Client: My target is a bacterial DUF4258 domain-containing protein, and my starting design is a nanobody.

Target sequence: MEINNIRDAVRDMRLVWNKHILERMMKRGVSREEVKQAILYGEIIEEYPNDYPFPSCLILYNHLRPLHIVAAYSEENRNAYIITAYIPDSDHFESDLKTRRVQ

Starting nanobody: EVQLLESGGGLVQPGGSLRLSCAASGFTVDDYVMSWVRQAPGKGPEWVSGIFNIFGVSYYADSVKGRFTISRDNSKNTLYLQMNSLRAEDTAVYYCAKSVYDGGRLVMDYRGQGTLVTVSS

The two are predicted to dock like this:
């Protein structure tokens, strides 16, 4: 998956928001603008090419505070989908917020 | 407490149909990736079908596409699998499963006790 495809979806207003994702973002204090900035300027730290129904990736954006975004991209319709957005914790990632802890 | 209770399994002849149900409690099925997984005797688990509400789509394994239909009834908090044109190779224990994203990966969080489907003459 190419990050430029997801970034183009943001620029072209092809980023799809689900009601449940927006509700979770509100509870977590994460805005749609923060998610857009994280996609545009963040770093892919994990890729999930075999995810169903579409390939997805984990993006880190650490500007004012750390943010993890999981986004999927559909080659067929050229939409990007927000799966989840959250402030990363130390239970799953090392202090760099990029390296997944071994369980 | 999360519970997933599958029902509707049984003995059926090849070419027959069954409808499996999965009653969920302790969570709302609409909020999660819900799926059916089956395990034939002596084999590993196989993802059969899933509902991905975020994307508005359903997934089917190639082995069941066109024969099986996944659905849900949110008012009953219940997941269904309609199985048509059953074959002997569909014989398995069928599990209802709830999945969550864990640090960006989709992980099966819970599955039920399963319901046995036997397709035999």
């Amino acid at each position: 998956m190419e990050i430029n495809n997801i970034r183009d979806a943001v620029r072209d207003m092809r980023l799809v928001w689900n009601k449940h994702i927006l509700e979770r973002m509100m509870k977590r204090g994460v805005s749609r603008e923060e998610v857009k900035q994280a996609i545009l300027y963040g770093e892919i730290i994990e890729e999930y090419p075999n995810d169903y129904p579409f390939p997805s990736c984990l993006i880190l954006y650490n500007h004012l505070r750390p943010l993890h975004i999981v986004a999927a991209y559909s080659e067929e319709n050229r939409n990007a989908y927000i799966i989840t957005a959250y402030i990363p914790d130390s239970d799953h990632f090392e202090s760099d917020l990029k390296t997944r802890r071994v369980q | 407490e999360v519970q997933l209770l599958e029902s509707g399994g049984g003995l059926v002849q090849p070419g027959g149909s069954l409808r499996l149900s999965c009653a969920a409690s302790g969570f709302t099925v609409d909020d999660y990736v819900m799926s059916w997984v089956r395990q034939a005797p002596g084999k590993g688990p196989e993802w059969v079908s899933g509902i991905f509400n975020i994307f508005g789509v359903s997934y089917y394994a190639d082995s069941v596409k066109g024969r099986f239909t996944i659905s849900r009834d949110n008012s009953k908090n219940t997941l269904y699998l309609q199985m048509n044109s059953l074959r002997a190779e569909d014989t398995a224990v069928y599990y209802c499963a709830k999945s969550v994203y864990d640090g960006g990966r989709l992980v099966m969080d819970y599955r039920g006790q399963g319901t046995l489907v036997t397709v035999s003459s």

How does it sit on the target?

Consultant: All three binding loops take part. In CDR1, Asp31 hydrogen-bonds to the target's His20. In CDR2, Phe52, Ile54, Phe55, Val57 and Tyr59 cover a largely hydrophobic patch that includes target Tyr52, Pro53, Phe54 and Ile83. In CDR3, Tyr101 touches target Ile83, Asp102 hydrogen-bonds to target His92, and the Gly103 backbone bonds to target Arg100. The binder's Arg105 lies against target Tyr48 and Arg100, close to the latter's like charge.

Numbering runs sequentially along each chain, without an antibody scheme. All structures and binding changes here are computed predictions, not laboratory measurements. Each variant is compared with its parent, the best design up to that point.

Client: What happens with Arg105 to Trp in CDR3?

Consultant: Predicted affinity falls sharply. Arginine rests on target Tyr48 and Arg100, whereas the tryptophan variant cannot be placed reliably on the target. Swapping a positive charge near Arg100 for an aromatic ring sounds attractive, but the rigid indole may not fit where a flexible chain does. Arg105 stays.

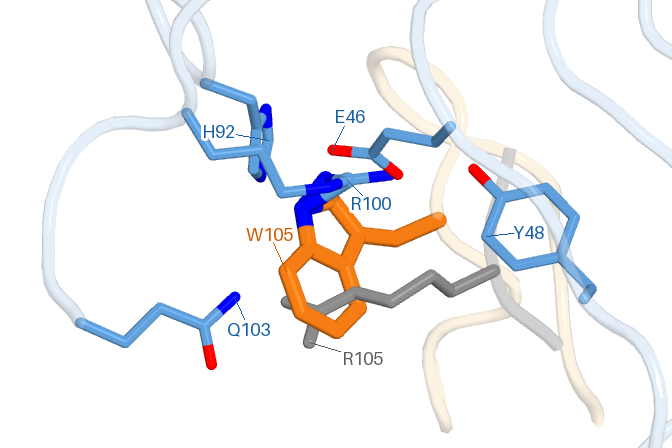
Binder Arg105 to Trp near target Tyr48 and Arg100, with the old side chain gray, the new one orange and target residues blue. Dashes in these pictures mark polar contacts in a single prediction; a bond that most other predictions lack is treated as absent in the text.

Client: And going small, with Arg105 to Gly?

Consultant: That is also expected to hurt badly, so the parent stands. The side chain that meets target Tyr48 and Arg100 is gone, and no trustworthy bound arrangement emerges. Excess bulk cannot be the problem here, which suggests that arginine supplies something useful of its own.

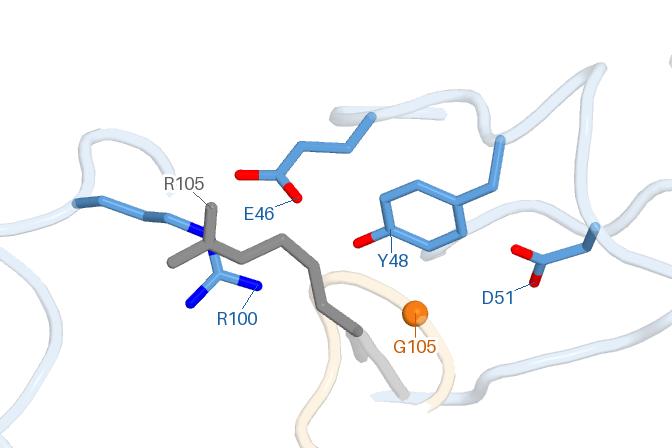
Binder Arg105 to Gly, with target Glu46, Tyr48, Asp51 and Arg100.

Client: What about Val57 to Met in CDR2?

Consultant: Predicted affinity rises. Valine touches target Pro53, while methionine reaches Phe54 in the same loop. A longer, flexible nonpolar chain plausibly settles better against that ring. Elsewhere, binder Asn53 gains a backbone hydrogen bond with target Asn18, and binder Tyr59 meets target Pro53. Met57 is carried forward.

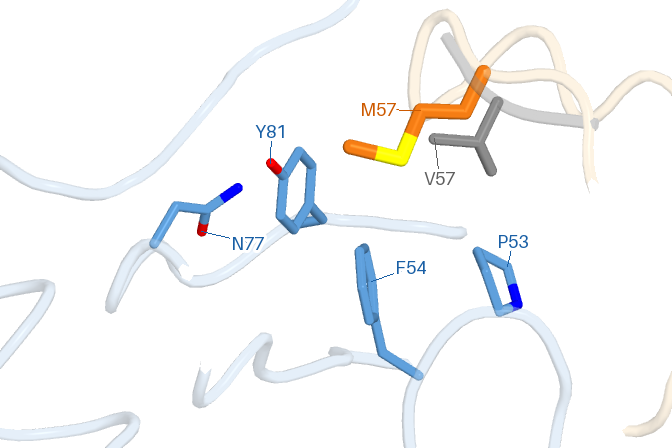
Binder Val57 to Met, beside target Pro53, Phe54 and Tyr81.

Client: How does Phe52 to His fare in the same binder loop?

Consultant: It is expected to help, and His52 joins the parent. Phenylalanine sits against target Tyr52 and Pro53, which the smaller, more polar histidine only grazes. Binder Asp30 gains a salt bridge to target Lys19, while the bond between binder Asn53 and target Asn18 disappears. The local contacts do not explain the gain, though the nanobody may be seated a little differently.

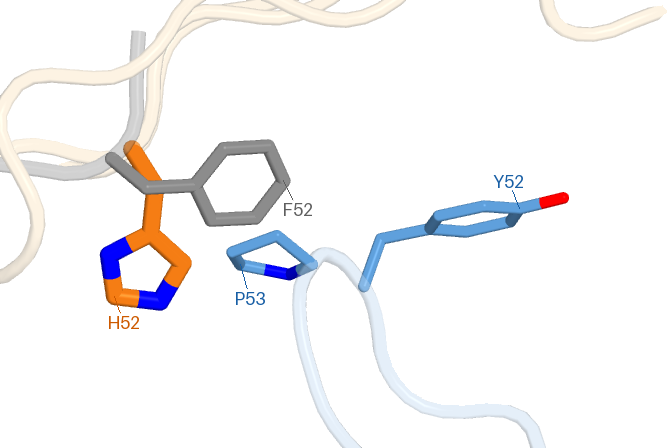
Binder Phe52 to His, next to target Tyr52 and Pro53.

Client: What does Gly104 to Trp do in CDR3?

Consultant: It brings a large fall in predicted affinity. In the parent, the Gly104 backbone hydrogen-bonds to target Tyr86; with tryptophan, the binding position becomes uncertain. Glycine probably lets the loop come close, or bend in a way that a bulky residue cannot. It is retained.

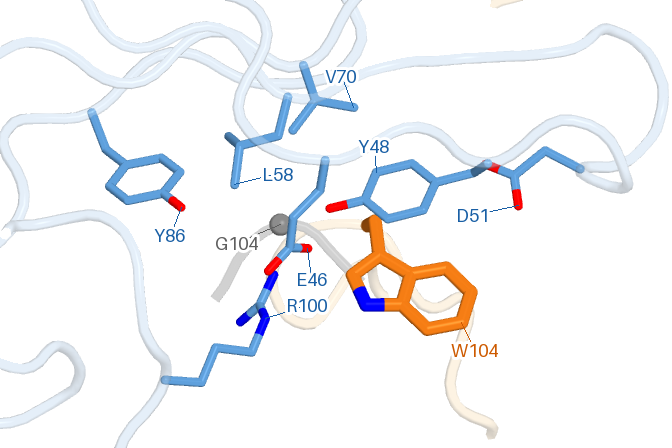
Binder Gly104 to Trp, among target Tyr48, Leu58, Val70 and Tyr86.

Client: And its neighbor, Gly103 to Ile?

Consultant: This replacement is expected to hurt severely and is set aside. Glycine makes a backbone hydrogen bond to target Arg100, but the isoleucine variant yields no dependable complex. A side chain that branches so near the backbone may crowd the target or strain the loop.

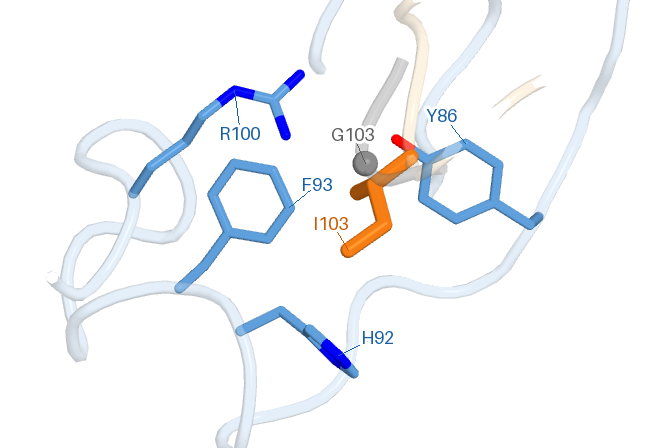
Binder Gly103 to Ile, with target Tyr86, His92, Phe93 and Arg100.

Client: What if it is Gly103 to Thr?

Consultant: Predicted affinity falls, though less steeply. Threonine keeps the backbone bond to target Arg100, adds another hydrogen bond to it, and touches target His92 and Phe93. However, hydrogen bonds are lost between binder Asp102 and target His92, and between binder Asp31 and target Arg24. Making room for a side chain seems to cost more elsewhere than it earns locally, so Gly103 remains.

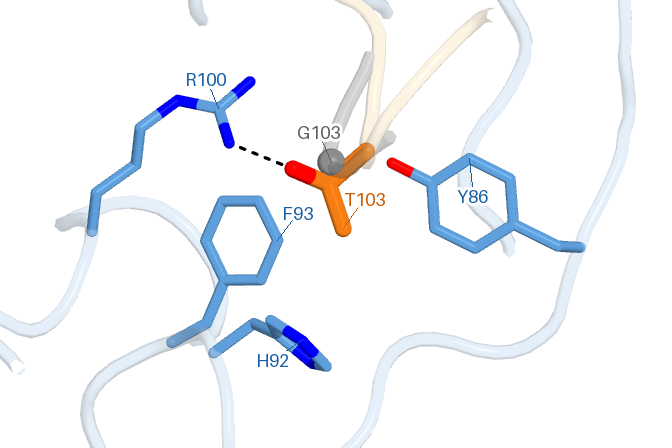
Binder Gly103 to Thr, near target His92, Phe93 and Arg100.

Client: How about Val33 to Pro in CDR1?

Consultant: Predicted affinity is essentially unchanged. Neither residue makes lasting contact with the target in this comparison, and the loop appears to tolerate proline's restricted backbone. The parent keeps valine.

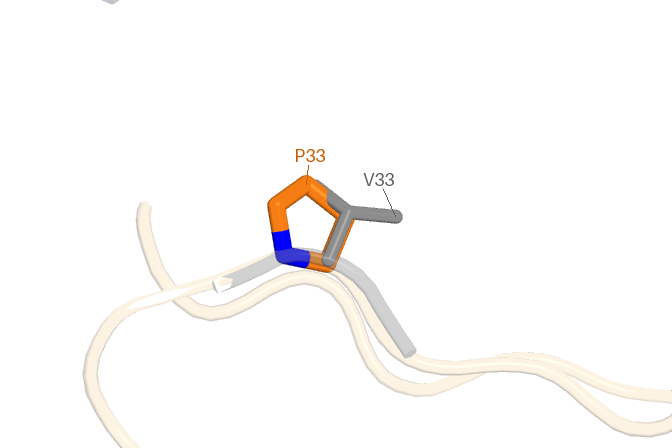
Binder Val33 to Pro, with no target residue close enough to be drawn.

Client: What comes of Tyr59 to Glu in CDR2?

Consultant: It is expected to make little difference, and is not adopted. Glutamate leans on target Tyr52, as the binder's tyrosine does. Its methylene groups may provide enough surface, suggesting that this contact does not require an aromatic ring.

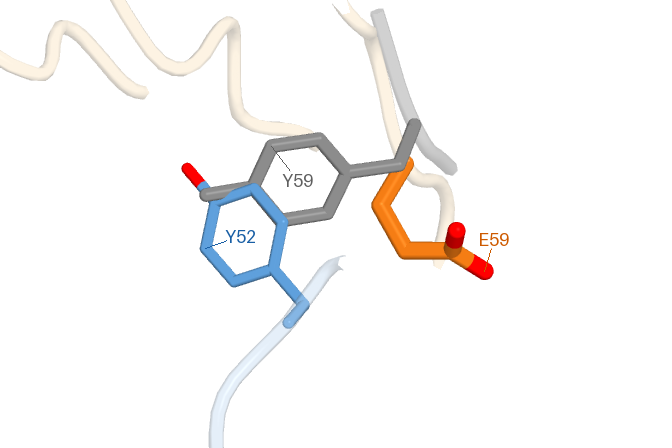
Binder Tyr59 to Glu, beside target Tyr52.

Client: And Ile54 to Met?

Consultant: Predicted affinity holds about level. Both residues make a backbone hydrogen bond with target Asn18. Isoleucine's side chain meets target Asn18 and Ile83, whereas methionine lies against His20 and Ile21 in a target helix, and binder His52 picks up Ile83. This looks like an even trade, and Ile54 stays.

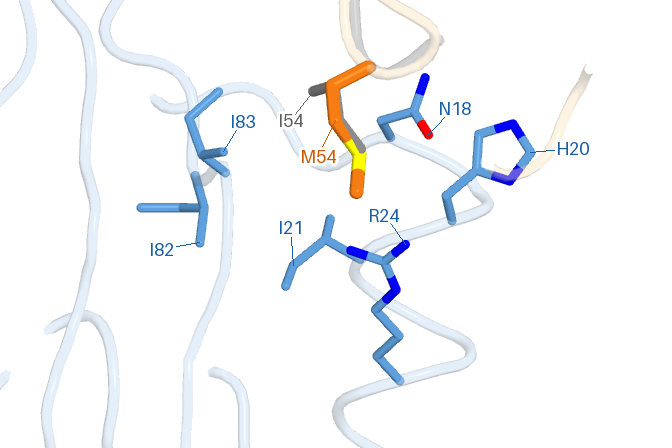
Binder Ile54 to Met, with target Asn18, His20, Ile21 and Ile83.

Client: What about reversing a charge, with Arg105 to Glu?

Consultant: Predicted affinity falls a long way. In this parent, Arg105 forms a salt bridge with target Glu46, besides touching Tyr48 and Arg100. The glutamate variant finds no convincing position on the target. A negative charge might suit Arg100, but it would give up that bridge and probably repel Glu46. Both charged neighbors need weighing, and arginine is kept.

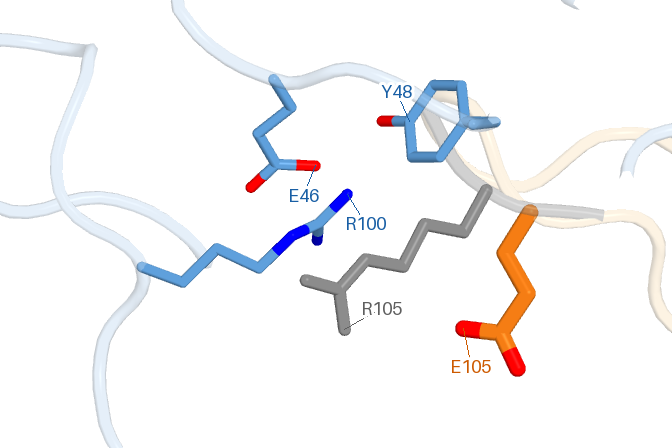
Binder Arg105 to Glu, near target Glu46, Tyr48 and Arg100.

Client: How does Phe55 to Ile turn out in CDR2?

Consultant: This one is expected to help. Phenylalanine contacts target Pro53, Phe54, Ala72, Tyr81 and Ile83, and isoleucine keeps all but Ala72. Meanwhile binder Asp30 gains a hydrogen bond to target His20, binder Ile54 meets that same histidine, and binder His52 reaches target Ile83. A more compact hydrophobic residue may let its neighbors settle closer. Ile55 enters the parent.

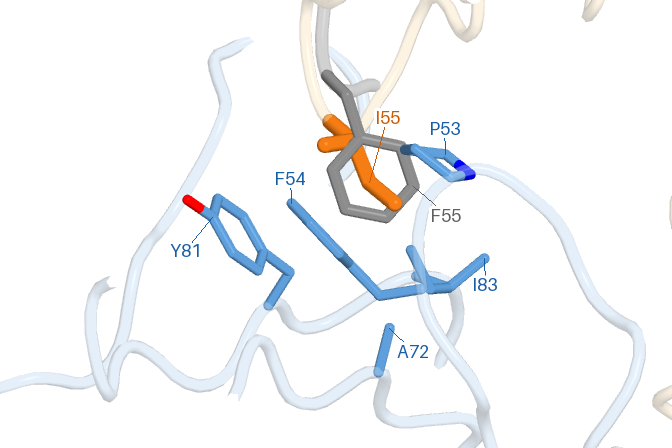
Binder Phe55 to Ile, among target Pro53, Phe54, Ala72, Tyr81 and Ile83.

Client: What does Arg105 to Tyr do on that parent?

Consultant: It is expected to hurt greatly, so Arg105 stays. Tyrosine still lies against target Tyr48, but loses the Glu46 salt bridge and the Arg100 contact. The damage spreads along CDR3: Asp102 no longer rests on target His92, and Gly103 and Gly104 lose their backbone bonds to target Arg100 and Tyr86. Arginine's reach and charge probably anchor the loop, which would fit the tryptophan, glycine and glutamate results too.

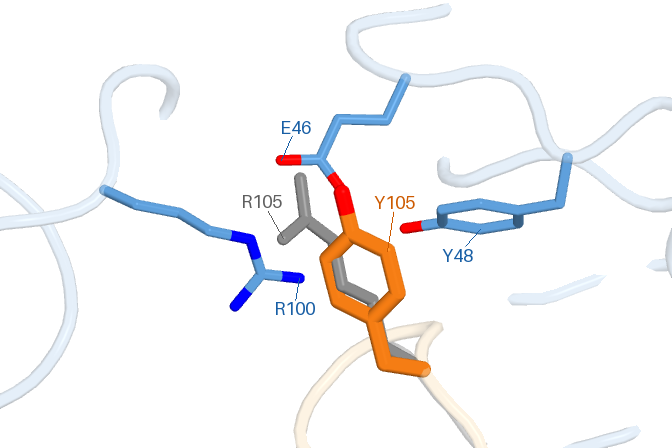
Binder Arg105 to Tyr, with target Glu46, Tyr48 and Arg100.

Client: And Tyr59 to Val?

Consultant: Predicted affinity rises, and Val59 is carried forward. Valine touches target Tyr52 and Pro53 just as tyrosine does, and binder Val33 now meets target Tyr52 as well. A small nonpolar side chain may let that target ring nestle closer, a benefit that the longer, charged glutamate apparently does not offer.

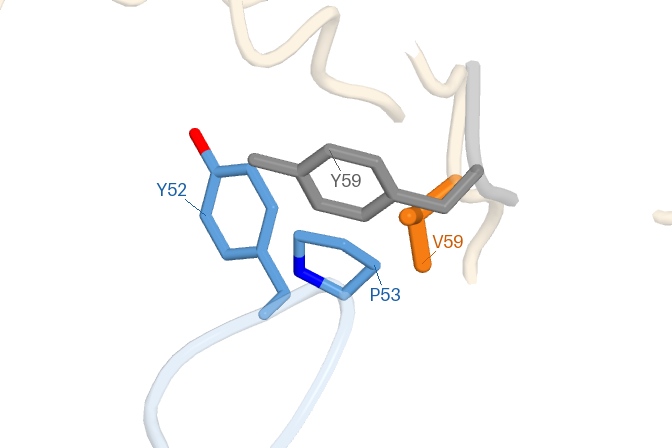
Binder Tyr59 to Val, next to target Tyr52 and Pro53.

Client: With Val59 present, what about the reversal, Ile55 to Phe?

Consultant: Predicted affinity falls. The ring regains target Ala72, and binder His52 touches target Tyr52. But His52 loses target Ile83, and binder Ile54 loses target His20. This mirrors the earlier comparison and supports the idea that bulk here displaces neighboring contacts. Ile55 is retained.

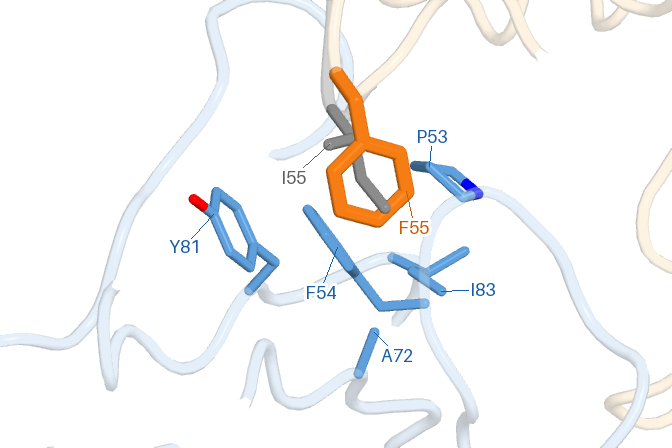
Binder Ile55 to Phe, with target Pro53, Phe54, Ala72, Tyr81 and Ile83.

Client: What happens with His52 to Val?

Consultant: Predicted affinity falls markedly, and histidine stays. In this parent it contacts target Pro53 and Ile83, while valine contacts target Tyr52 and Pro53, as phenylalanine does in the starting design. Losing Ile83 may matter, but histidine is favored over phenylalanine even without that contact, so the explanation is only partial.

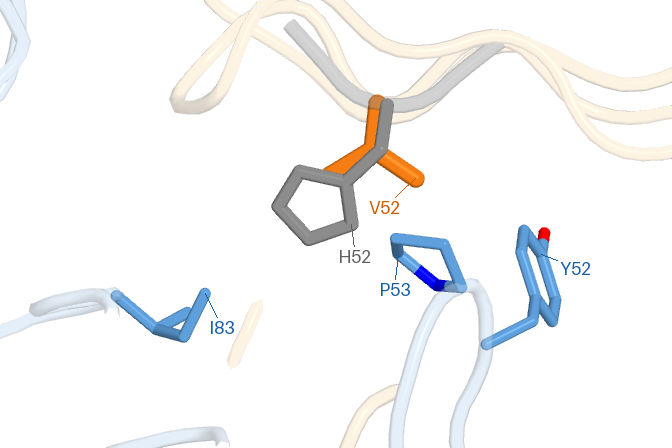
Binder His52 to Val, near target Tyr52, Pro53 and Ile83.

Client: Which design ranks best overall?

Consultant: The one combining Val57 to Met, Phe52 to His, Phe55 to Ile and Tyr59 to Val, all in CDR2. Its predicted affinity is far above that of the starting design, and its interface is modelled with confidence.

Its sequence: EVQLLESGGGLVQPGGSLRLSCAASGFTVDDYVMSWVRQAPGKGPEWVSGIHNIIGMSVYADSVKGRFTISRDNSKNTLYLQMNSLRAEDTAVYYCAKSVYDGGRLVMDYRGQGTLVTVSS

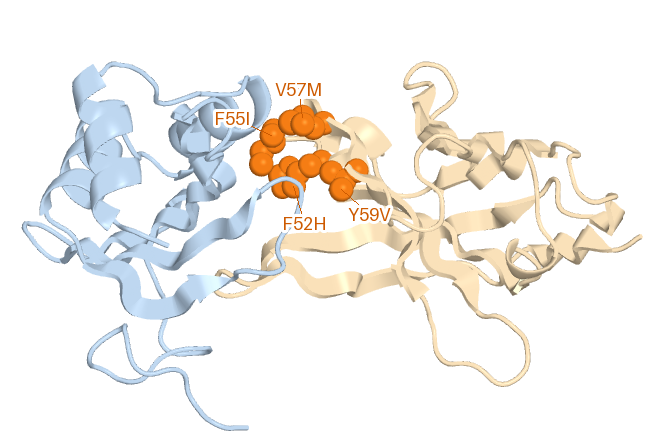
The whole final complex, with the target pale blue, the binder pale orange and side chains that differ from the start as orange spheres.

Client: So what does this target want from a binder?

Consultant: In CDR3, the predictions favor glycines at 103 and 104, whose backbones bond to target Arg100 and Tyr86, and arginine at 105, bridging to target Glu46 while resting on Tyr48. Binder Asp102 adds a hydrogen bond to target His92, and in CDR1, Asp30 and Asp31 bond to target His20 and Arg24.

Over the target's hydrophobic patch, they favor moderately sized CDR2 side chains: histidine at 52, compact isoleucine at 55, methionine at 57 to reach target Phe54, and small nonpolar valine at 59 against target Tyr52. Position 54 accepts isoleucine or methionine.

They argue against branched or bulky replacements for those CDR3 glycines, against aromatic, acidic or glycine replacements for Arg105, and against valine at 52. The starting aromatic rings at 52, 55 and 59 are also less favored. An added local contact is expected to help only when the rest of the interface stays well seated.